A phenylalanine on a loop near the N terminus marked the site on the target, a sigma-70 region 4 domain-containing protein from Halobacteria. Beside this loop lay a helical surface bearing several basic side chains. The binder was an antibody Fv.

Target sequence: MSQSQLPEFVGVRREDLDKLTDAERKAYVACRINGVGVREQARFSERSPGTVGNLLRRAEKKLDQRGDR

Starting design: VH: QVQLQQSGPRLVRPSQTLSLTCAISGDSITKDLAFWSWIRQSPSRGLEWLGRTLYYKESYNDYAVSVKSRITVNPDTSRNQFTLQLNSVTPEDTALYYCARSQDSDSGYITGPLDYWGQGTLVTVSS VL: QSALTQPASVSGSPGQSITISCTGTSSDGGSIKYVNWYQQHPDKAPKVLLYEVSKRASGVSSRFSGSKSGNTASLTISGLQAEDQADYHCSSFTKNGRSVFGGGTKLTVL

Predicted starting complex, target first:
């Protein structure tokens, strides 16, 4: 049974966001904090959906490495 | 020092659009990762969060499911204010409306408490 | 009804301690770890008292304290005073960062 992958925005700290590149942070803020779809964010940022997906994957990996909250 | 000053009409007829403005002094609506919210209060539902705008290079909005189809929150960076528009109102939208700010807490979480509130605007929806 | 459950009213006499509870679920009442408490006097906007369960906002008396156990947060007011008569609201965040409020508790000081 697959589990929802919605990020827990409420537990995010500013210092965690500071570890992201600007591109990673913009994608994360739009897609995970504000709920913008990956395809919609790709259009806004003039990137492919695959590129936005990669940015999100990198951002989430970095946030997971900060330990439990 | 931070003050949120509300303005807007207090009587709105059913099916019309409720519009309110929150003017900010002592802070900036373009503050990074600050959240600017609208909340309403009625005897039957208590405090009810309606939506917010977040400015990070551009505006990003989120809304309560109950009003999502009818609500817009618009920042106005040139006037350092933000507005609420609630379309197609009914008498059930009669409430005391507040704007409020939240930002990161001292613990560094980006979602802190609503630390400054406007004075409130009682809006009556009636024929 | 609200995702956070509070008693509708509580009362106490000056000098006593009272406790107001706030109970929610982890799925739509948000994380109890982030509960905030607001005090609201008649005809005034709410004012933050506590955040993150137990941290006092600037200028808030140490008579106000907060705690949690299980899925319930508690606001305790010790040394009750007449000016503590007000409405008290708990609030938290959903997983997506949307604010949710309890139904509010009217405190009467007898």
């Amino acid at each position: 049974m697959s589990q929802s992958q919605l990020p827990e925005f409420v537990g995010v700290r500013r210092e965690d966001l500071d570890k992201l590149t600007d591109a990673e942070r913009k994608a994360y803020v739009a897609c995970r904090i504000n709920g913008v779809g990956v395809r919609e964010q790709a259009r806004f940022s003039e990137r492919s959906p695959g590129t936005v997906g990669n940015l999100l994957r990198r951002a989430e990996k970095k946030l997971d490495q900060r330990g439990d909250r | 020092q931070v003050q949120l000053q509300q303005s807007g009409p207090r009587l709105v007829r059913p099916s019309q659009t409720l519009s309110l403005t929150c003017a900010i002094s002592g802070d900036s609506i373009t503050k990074d990762l600050a959240f600017w919210s609208w909340i309403r209060q009625s005897p039957s539902r208590g405090l009810e969060w309606l939506g917010r705008t977040l400015y990070y290079k551009e505006s990003y909005n989120d809304y309560a499911v109950s009003v999502k189809s009818r609500i817009t929150v618009n920042p106005d960076t040139s006037r350092n204010q933000f507005t609420l528009q609630l379309n197609s109102v009914t008498p059930e939208d009669t409430a005391l409306y507040y704007c409020a700010r939240s930002q990161d807490s001292d613990s560094g979480y980006i979602t802190g408490p609503l630390d400054y509130w406007g004075q409130g605007t009682l809006v009556t929806v009636s024929s | 009804q609200s995702a956070l459950t509070q008693p509708a009213s509580v009362s106490g006499s000056p000098g006593q301690s009272i406790t107001i509870s706030c109970t929610g679920t982890s799925s739509d009442g948000g994380s109890i770890k982030y509960v905030n408490w607001y005090q609201q006097h008649p005809d005034k906007a709410p004012k933050v008292l506590l955040y993150e369960v137990s941290k006092r906002a600037s200028g808030v008396s140490s008579r106000f304290s907060g705690s949690k156990s299980g899925n319930t947060a508690s606001l305790t007011i010790s040394g009750l005073q007449a000016e503590d008569q007000a409405d008290y609201h708990c609030s938290s965040f959903t997983k997506n960062g949307r604010s949710v409020f309890g139904g509010g508790t009217k405190l009467t000081v007898l």

All structures and changes in binding described here were predicted rather than measured. Numbering runs sequentially along each chain, and binder residues are marked VH or VL; all others belong to the target. Initially, CDR-H3 and VL met the stretch from Phe9 to Arg14, while CDR-H2 faced the helix from Arg25 to Asn34.

## Mutant 1

VH L33Y, VH Y109P and VL Y34L were made together. VH Leu33 had rested on Arg14, VH Tyr109 on Gly11 and Arg13, hydrogen-bonding the latter, and VL Tyr34 on Val10. The mutant ranked lower than the starting design. It could not be placed reliably on the target, perhaps because proline distorted CDR-H3.

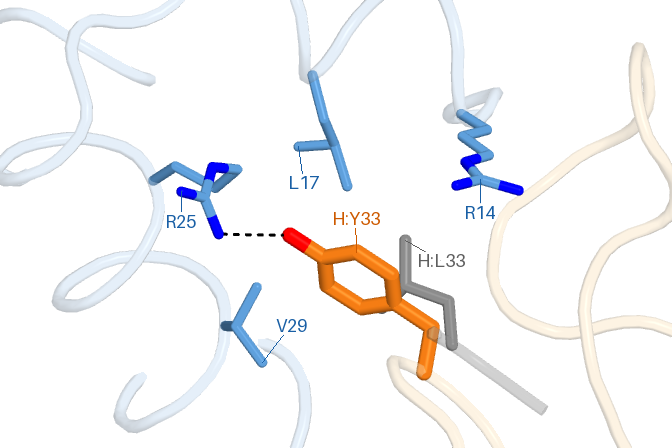
VH L33Y near Arg14, Leu17, Arg25 and Val29, with the old side chain gray, the new one orange and target residues blue. The close-ups each come from a single predicted structure, whose polar contacts are dashed; the description keeps to bonds found in a majority of the models.

## Mutant 2

VH T111V replaced a threonine hydrogen-bonded to the Val10 backbone, and VL N96G an asparagine that grazed Leu6, Phe9 and Ile33. Computed binding went up sharply, making this the running best. VH Val111 packed against Phe9 and Val10, VL Gly96 brushed Phe9, and VH Asp32 lost its salt bridge to Arg14. Exchanging a hydroxyl for a methyl probably suited this nonpolar patch, although the glycine may also have contributed.

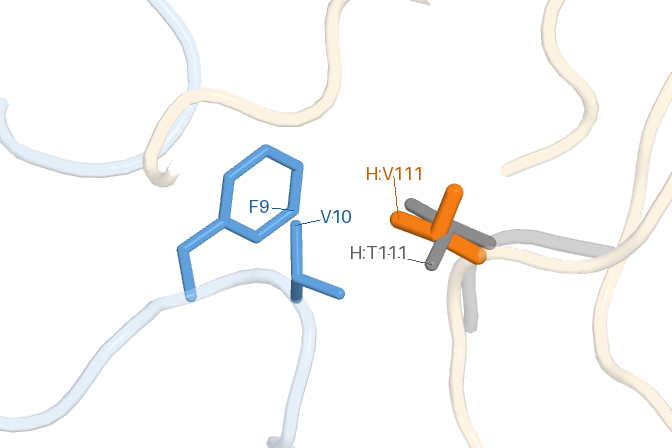
VH T111V beside Phe9 and Val10.

## Mutant 3

This mutant combined VH N61D, VH G108T and VL G97A. VH Gly108 had shared a backbone hydrogen bond with Arg14; VH Asn61 had lightly touched Asn34, and VL Gly97 both Phe9 and Val10. The set was predicted to be very damaging. No dependable pose emerged, possibly because replacing two glycines restricted the loops.

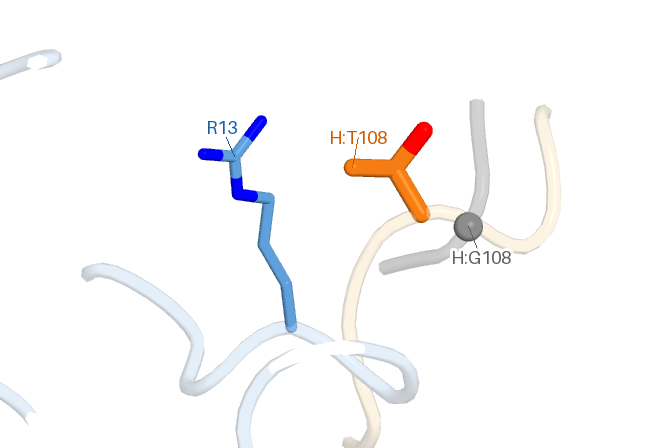
VH G108T next to Arg13.

## Mutant 4

VH G108S and Y109P altered the pair that met Gly11, Arg13 and Arg14, while VH S59W enlarged a residue without lasting target contact. The mutant ranked far below the running best, and its placement was uncertain. Proline removes the aromatic ring and constrains the backbone, either of which could have unsettled CDR-H3.

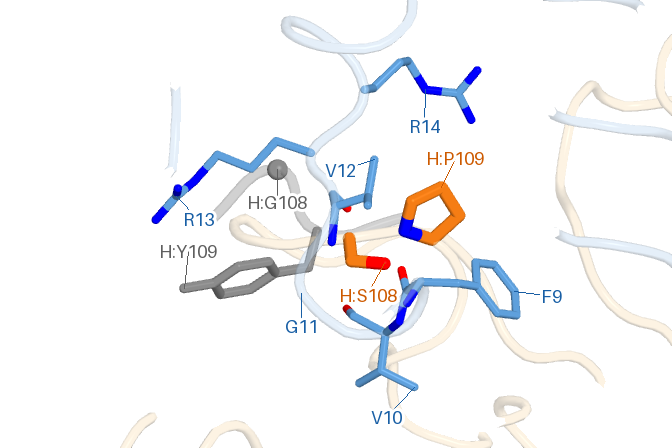
VH Y109P and G108S laid onto the earlier pose, along target residues Phe9 to Arg14.

## Mutant 5

VH D32Y and D104W replaced two aspartates near Arg14, the first held by a backbone hydrogen bond, the second only in marginal contact. These changes were expected to hurt binding badly. No reliable complex was obtained; bulky, uncharged rings may have fitted poorly beside the arginine.

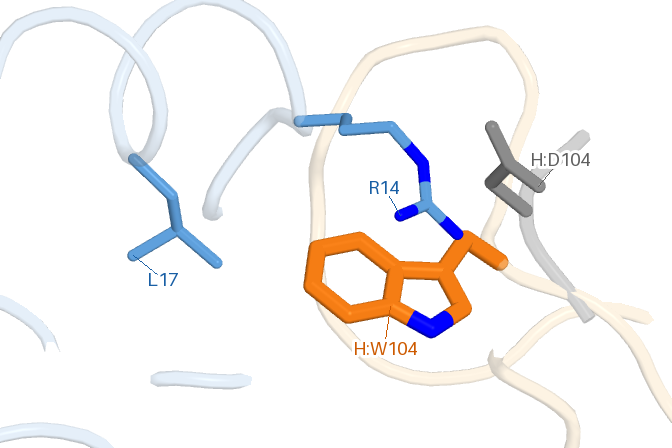
VH D104W laid onto the earlier pose, with Arg14 and Leu17.

## Mutant 6

VH G108S and Y109P again changed the residues facing Gly11, Arg13 and Arg14, now alongside VL S99A at a position without persistent contact. Computed binding fell steeply, and the pose was unresolved. The repeat cast suspicion on the shared VH pair without separating its members.

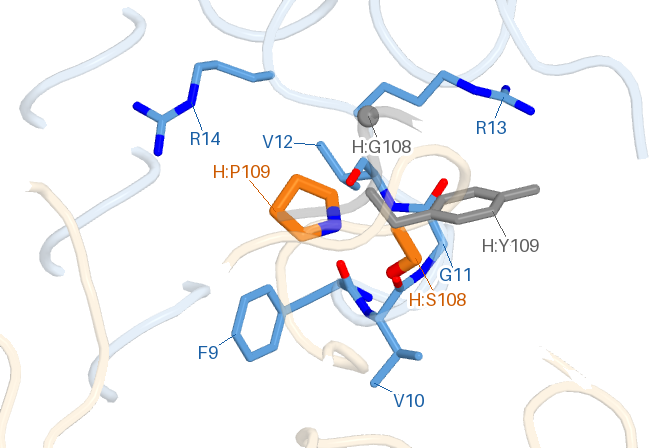
VH Y109P and G108S superimposed on the earlier pose, beside target residues Phe9 to Arg14.

## Mutant 7

VL K95R changed a lysine that by then lay against Glu8, and VL G97N a glycine that skimmed Phe9 and Val10. The pair was predicted to improve binding and was carried forward. VL Asn97 hydrogen-bonded to the Ile33 backbone, VL Arg95 held no stable contact, and VL Tyr34 left Val10. The new bond may have outweighed those losses.

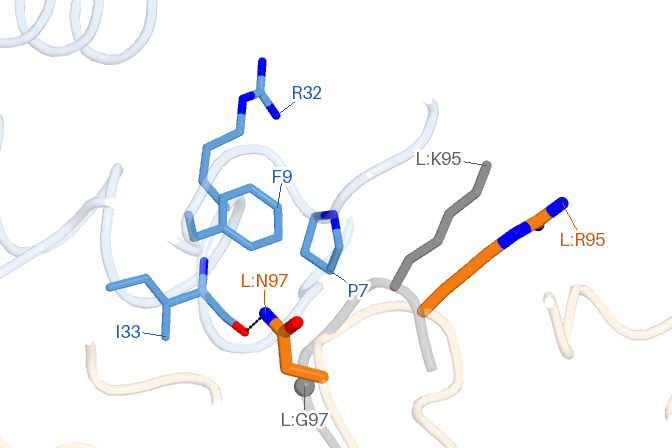
VL G97N and K95R near Pro7, Phe9, Arg32 and Ile33, with the old binder laid onto the new pose.

## Mutant 8

VH G108I and Y109I replaced a glycine now only grazing Val12 and Arg13 and a tyrosine covering Gly11 to Arg13. They were predicted to be tolerated, ranking about level, so the running best stood. VH Ile108 formed a backbone hydrogen bond with Val12, VH Ile109 met Phe9, and VH Arg52, Ser107 and Ile110 gained contacts. These apparently compensated, so neither original residue was indispensable in this background.

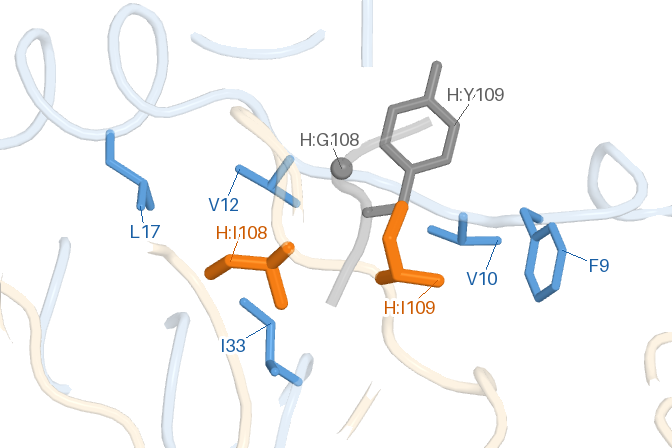
VH Y109I and G108I among Phe9, Val10, Val12, Leu17 and Ile33, with the old binder overlaid on the new pose.

## Mutant 9

VH S105D, D106P and P113V all changed CDR-H3 residues lacking steady target contact. The mutant ranked higher and became the running best. The new residues did not engage the target either, but the pose shifted: VH Leu33 and Ile110 reached Val12, and VH Phe35 reached Phe9. VH Tyr60 stopped packing against Arg25, and Ile33 lost its packing with VH Ile110 and its bond to VL Asn97. Relocating a proline may have reshaped the loop, an indirect effect at most.

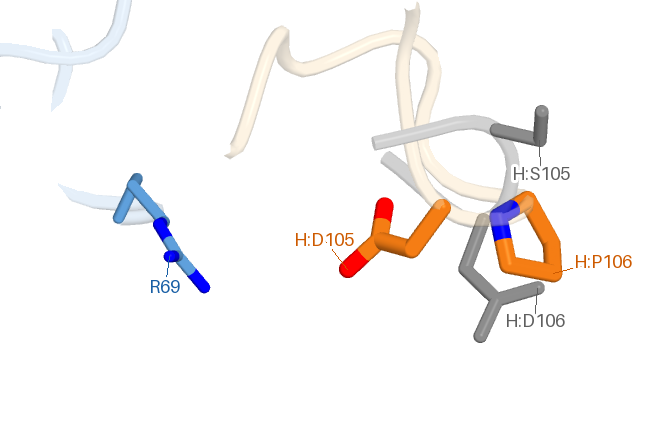
VH S105D and D106P with Arg69, the old binder laid onto the new pose.

## Mutant 10

VH Y56W replaced a tyrosine that now nestled against Arg14, Leu17 and Arg25 and hydrogen-bonded to Asp18. VL G96I replaced a glycine at the fringe of Ile33, Asn34 and Gly35. Together they were predicted to impair binding severely. No convincing pose remained; loss of the hydroxyl or crowding at either position could have been responsible.

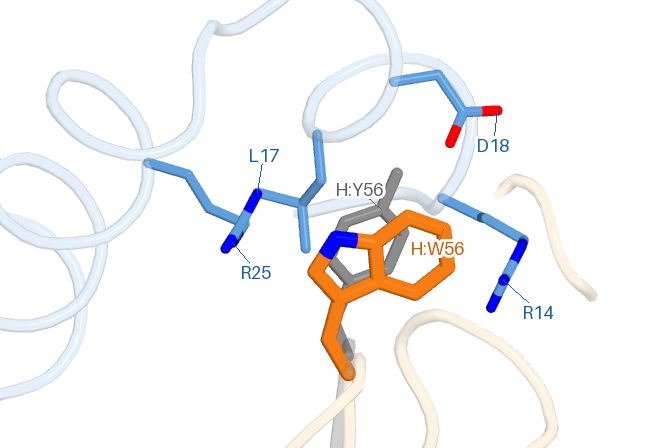
VH Y56W laid onto the earlier pose, among Arg14, Leu17, Asp18 and Arg25.

## Mutant 11

VH E58I removed a glutamate salt-bridged to Arg25 and Lys26, and VL G29Y changed a residue with no regular target partner. Computed binding went down markedly. VH Ile58 merely leaned on Lys26, while VL Tyr29 remained unengaged. VH Leu33 lost Val12, VH Phe35 lost Phe9, and VH Tyr60 lost its hydrogen bond to Arg25. The missing charge pairing was the likeliest cause.

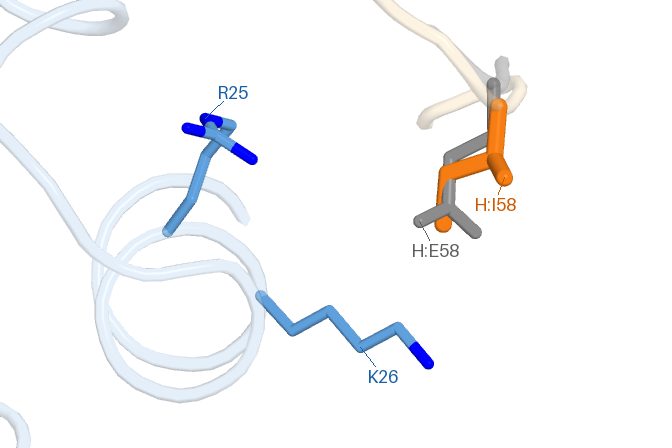
VH E58I facing Arg25 and Lys26.

## Mutant 12

VH Y109P was combined with VL F93Y and N97G. VH Tyr109 had bonded to the Gly11 backbone and covered Gly11 to Arg13 and Arg69. VL Phe93 had touched Phe9, and VL Asn97 had met Phe9 and Val10, bonding to the latter's backbone. The mutant ranked far lower. Like every mutant carrying VH Pro109, it lacked a trustworthy pose, although that change was never tested alone.

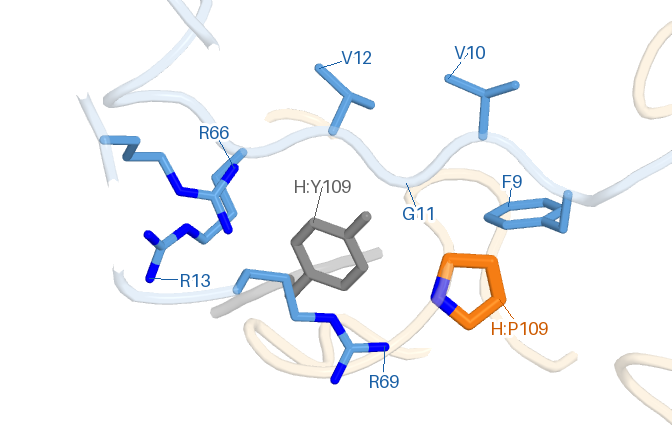
VH Y109P laid onto the earlier pose, with Phe9 to Arg13, Arg66 and Arg69.

## Mutant 13

VH Y60N shortened a side chain that hydrogen-bonded to Arg25 and lay across Lys26 and Val29; VL S26R changed one without sustained contact. The combination was expected to hurt binding greatly. Its pose was undetermined, but asparagine was probably too small to cover the helix as tyrosine had.

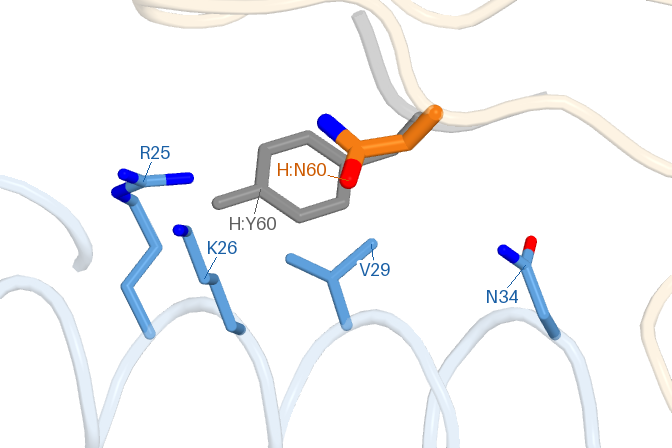
VH Y60N near Arg25, Lys26, Val29 and Asn34.

## Mutant 14

VH Y109D and VL Y34H replaced tyrosines, the first lying along Gly11 to Arg13 and Arg69, the second against Phe9. A large drop in computed binding followed. VH Asp109 found no steady partner and VH Ile110 lost its packing against Val12, while VL His34 met Glu8 and VL Asn97 bonded to the Ile33 backbone. Given the earlier tolerance of isoleucine, VH position 109 seemed to need nonpolar bulk more than a charge complementing nearby arginines.

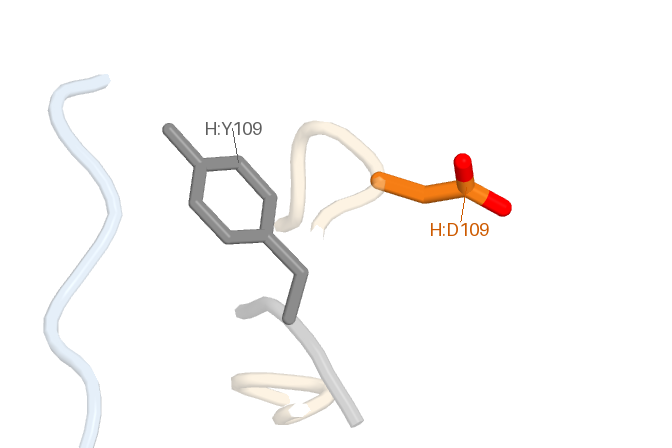
VH Y109D, with the old binder laid onto the new pose and no target residue close enough to draw.

## Mutant 15

VH Y56E and Y60S removed the rings spanning Arg14, Leu17, Arg25, Lys26 and Val29, whose residues also hydrogen-bonded to Asp18 and Arg25. The pair was predicted to be strongly damaging. The binder adopted a different pose, with VH Glu56 against Phe44 and VH Ser60 bonded to Glu40, suggesting that the tyrosines had helped hold CDR-H2 in place.

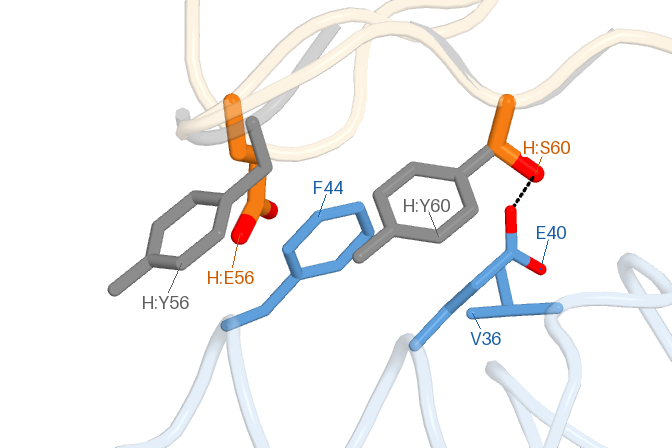
VH Y56E and Y60S near Val36, Glu40 and Phe44, with the old binder overlaid on the new pose.

## The resulting interface

The overall best was mutant 9, which ranked far higher than the start. It carried VH S105D, D106P, T111V and P113V with VL K95R, N96G and G97N, and its interface was predicted with moderate confidence.

Final design: VH: QVQLQQSGPRLVRPSQTLSLTCAISGDSITKDLAFWSWIRQSPSRGLEWLGRTLYYKESYNDYAVSVKSRITVNPDTSRNQFTLQLNSVTPEDTALYYCARSQDDPSGYIVGVLDYWGQGTLVTVSS VL: QSALTQPASVSGSPGQSITISCTGTSSDGGSIKYVNWYQQHPDKAPKVLLYEVSKRASGVSSRFSGSKSGNTASLTISGLQAEDQADYHCSSFTRGNRSVFGGGTKLTVL

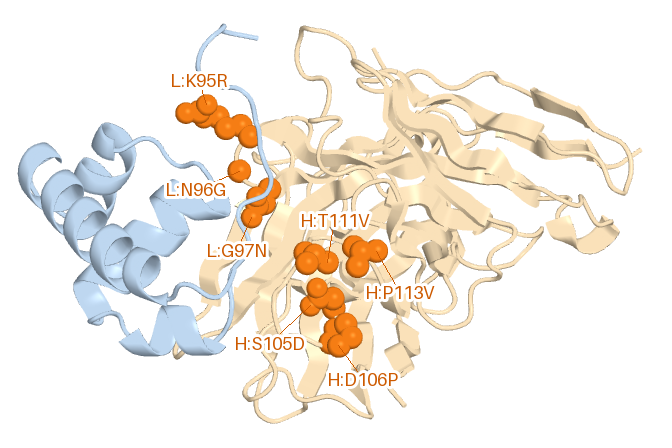
The final complex, with the target pale blue, the binder pale orange and side chains differing from the start as orange spheres.

On the target's loop, the predictions favored nonpolar packing and backbone hydrogen bonds. The aromatic VH Phe35, VL Tyr34 and VL Phe93 gathered around Phe9, and VH Leu33 covered Val12 to Arg14 and Leu17. VL Asn97, VH Tyr109 and VH Ile110 bonded to the backbone from Val10 to Val12. VH position 109 suited tyrosine, or isoleucine when paired with VH Ile108. On the helical surface, the predictions favored an acid at VH 58 against Arg25 and Lys26, flanked by tyrosines at VH 56 and 60 that both packed and hydrogen-bonded.

They disfavored proline or aspartate at VH 109, loss of the VH 58 charge, replacement of the VH 56 and 60 tyrosines, and large rings at VH 32 and 104. Because every mutant combined changes, each preference at a single position remained an inference.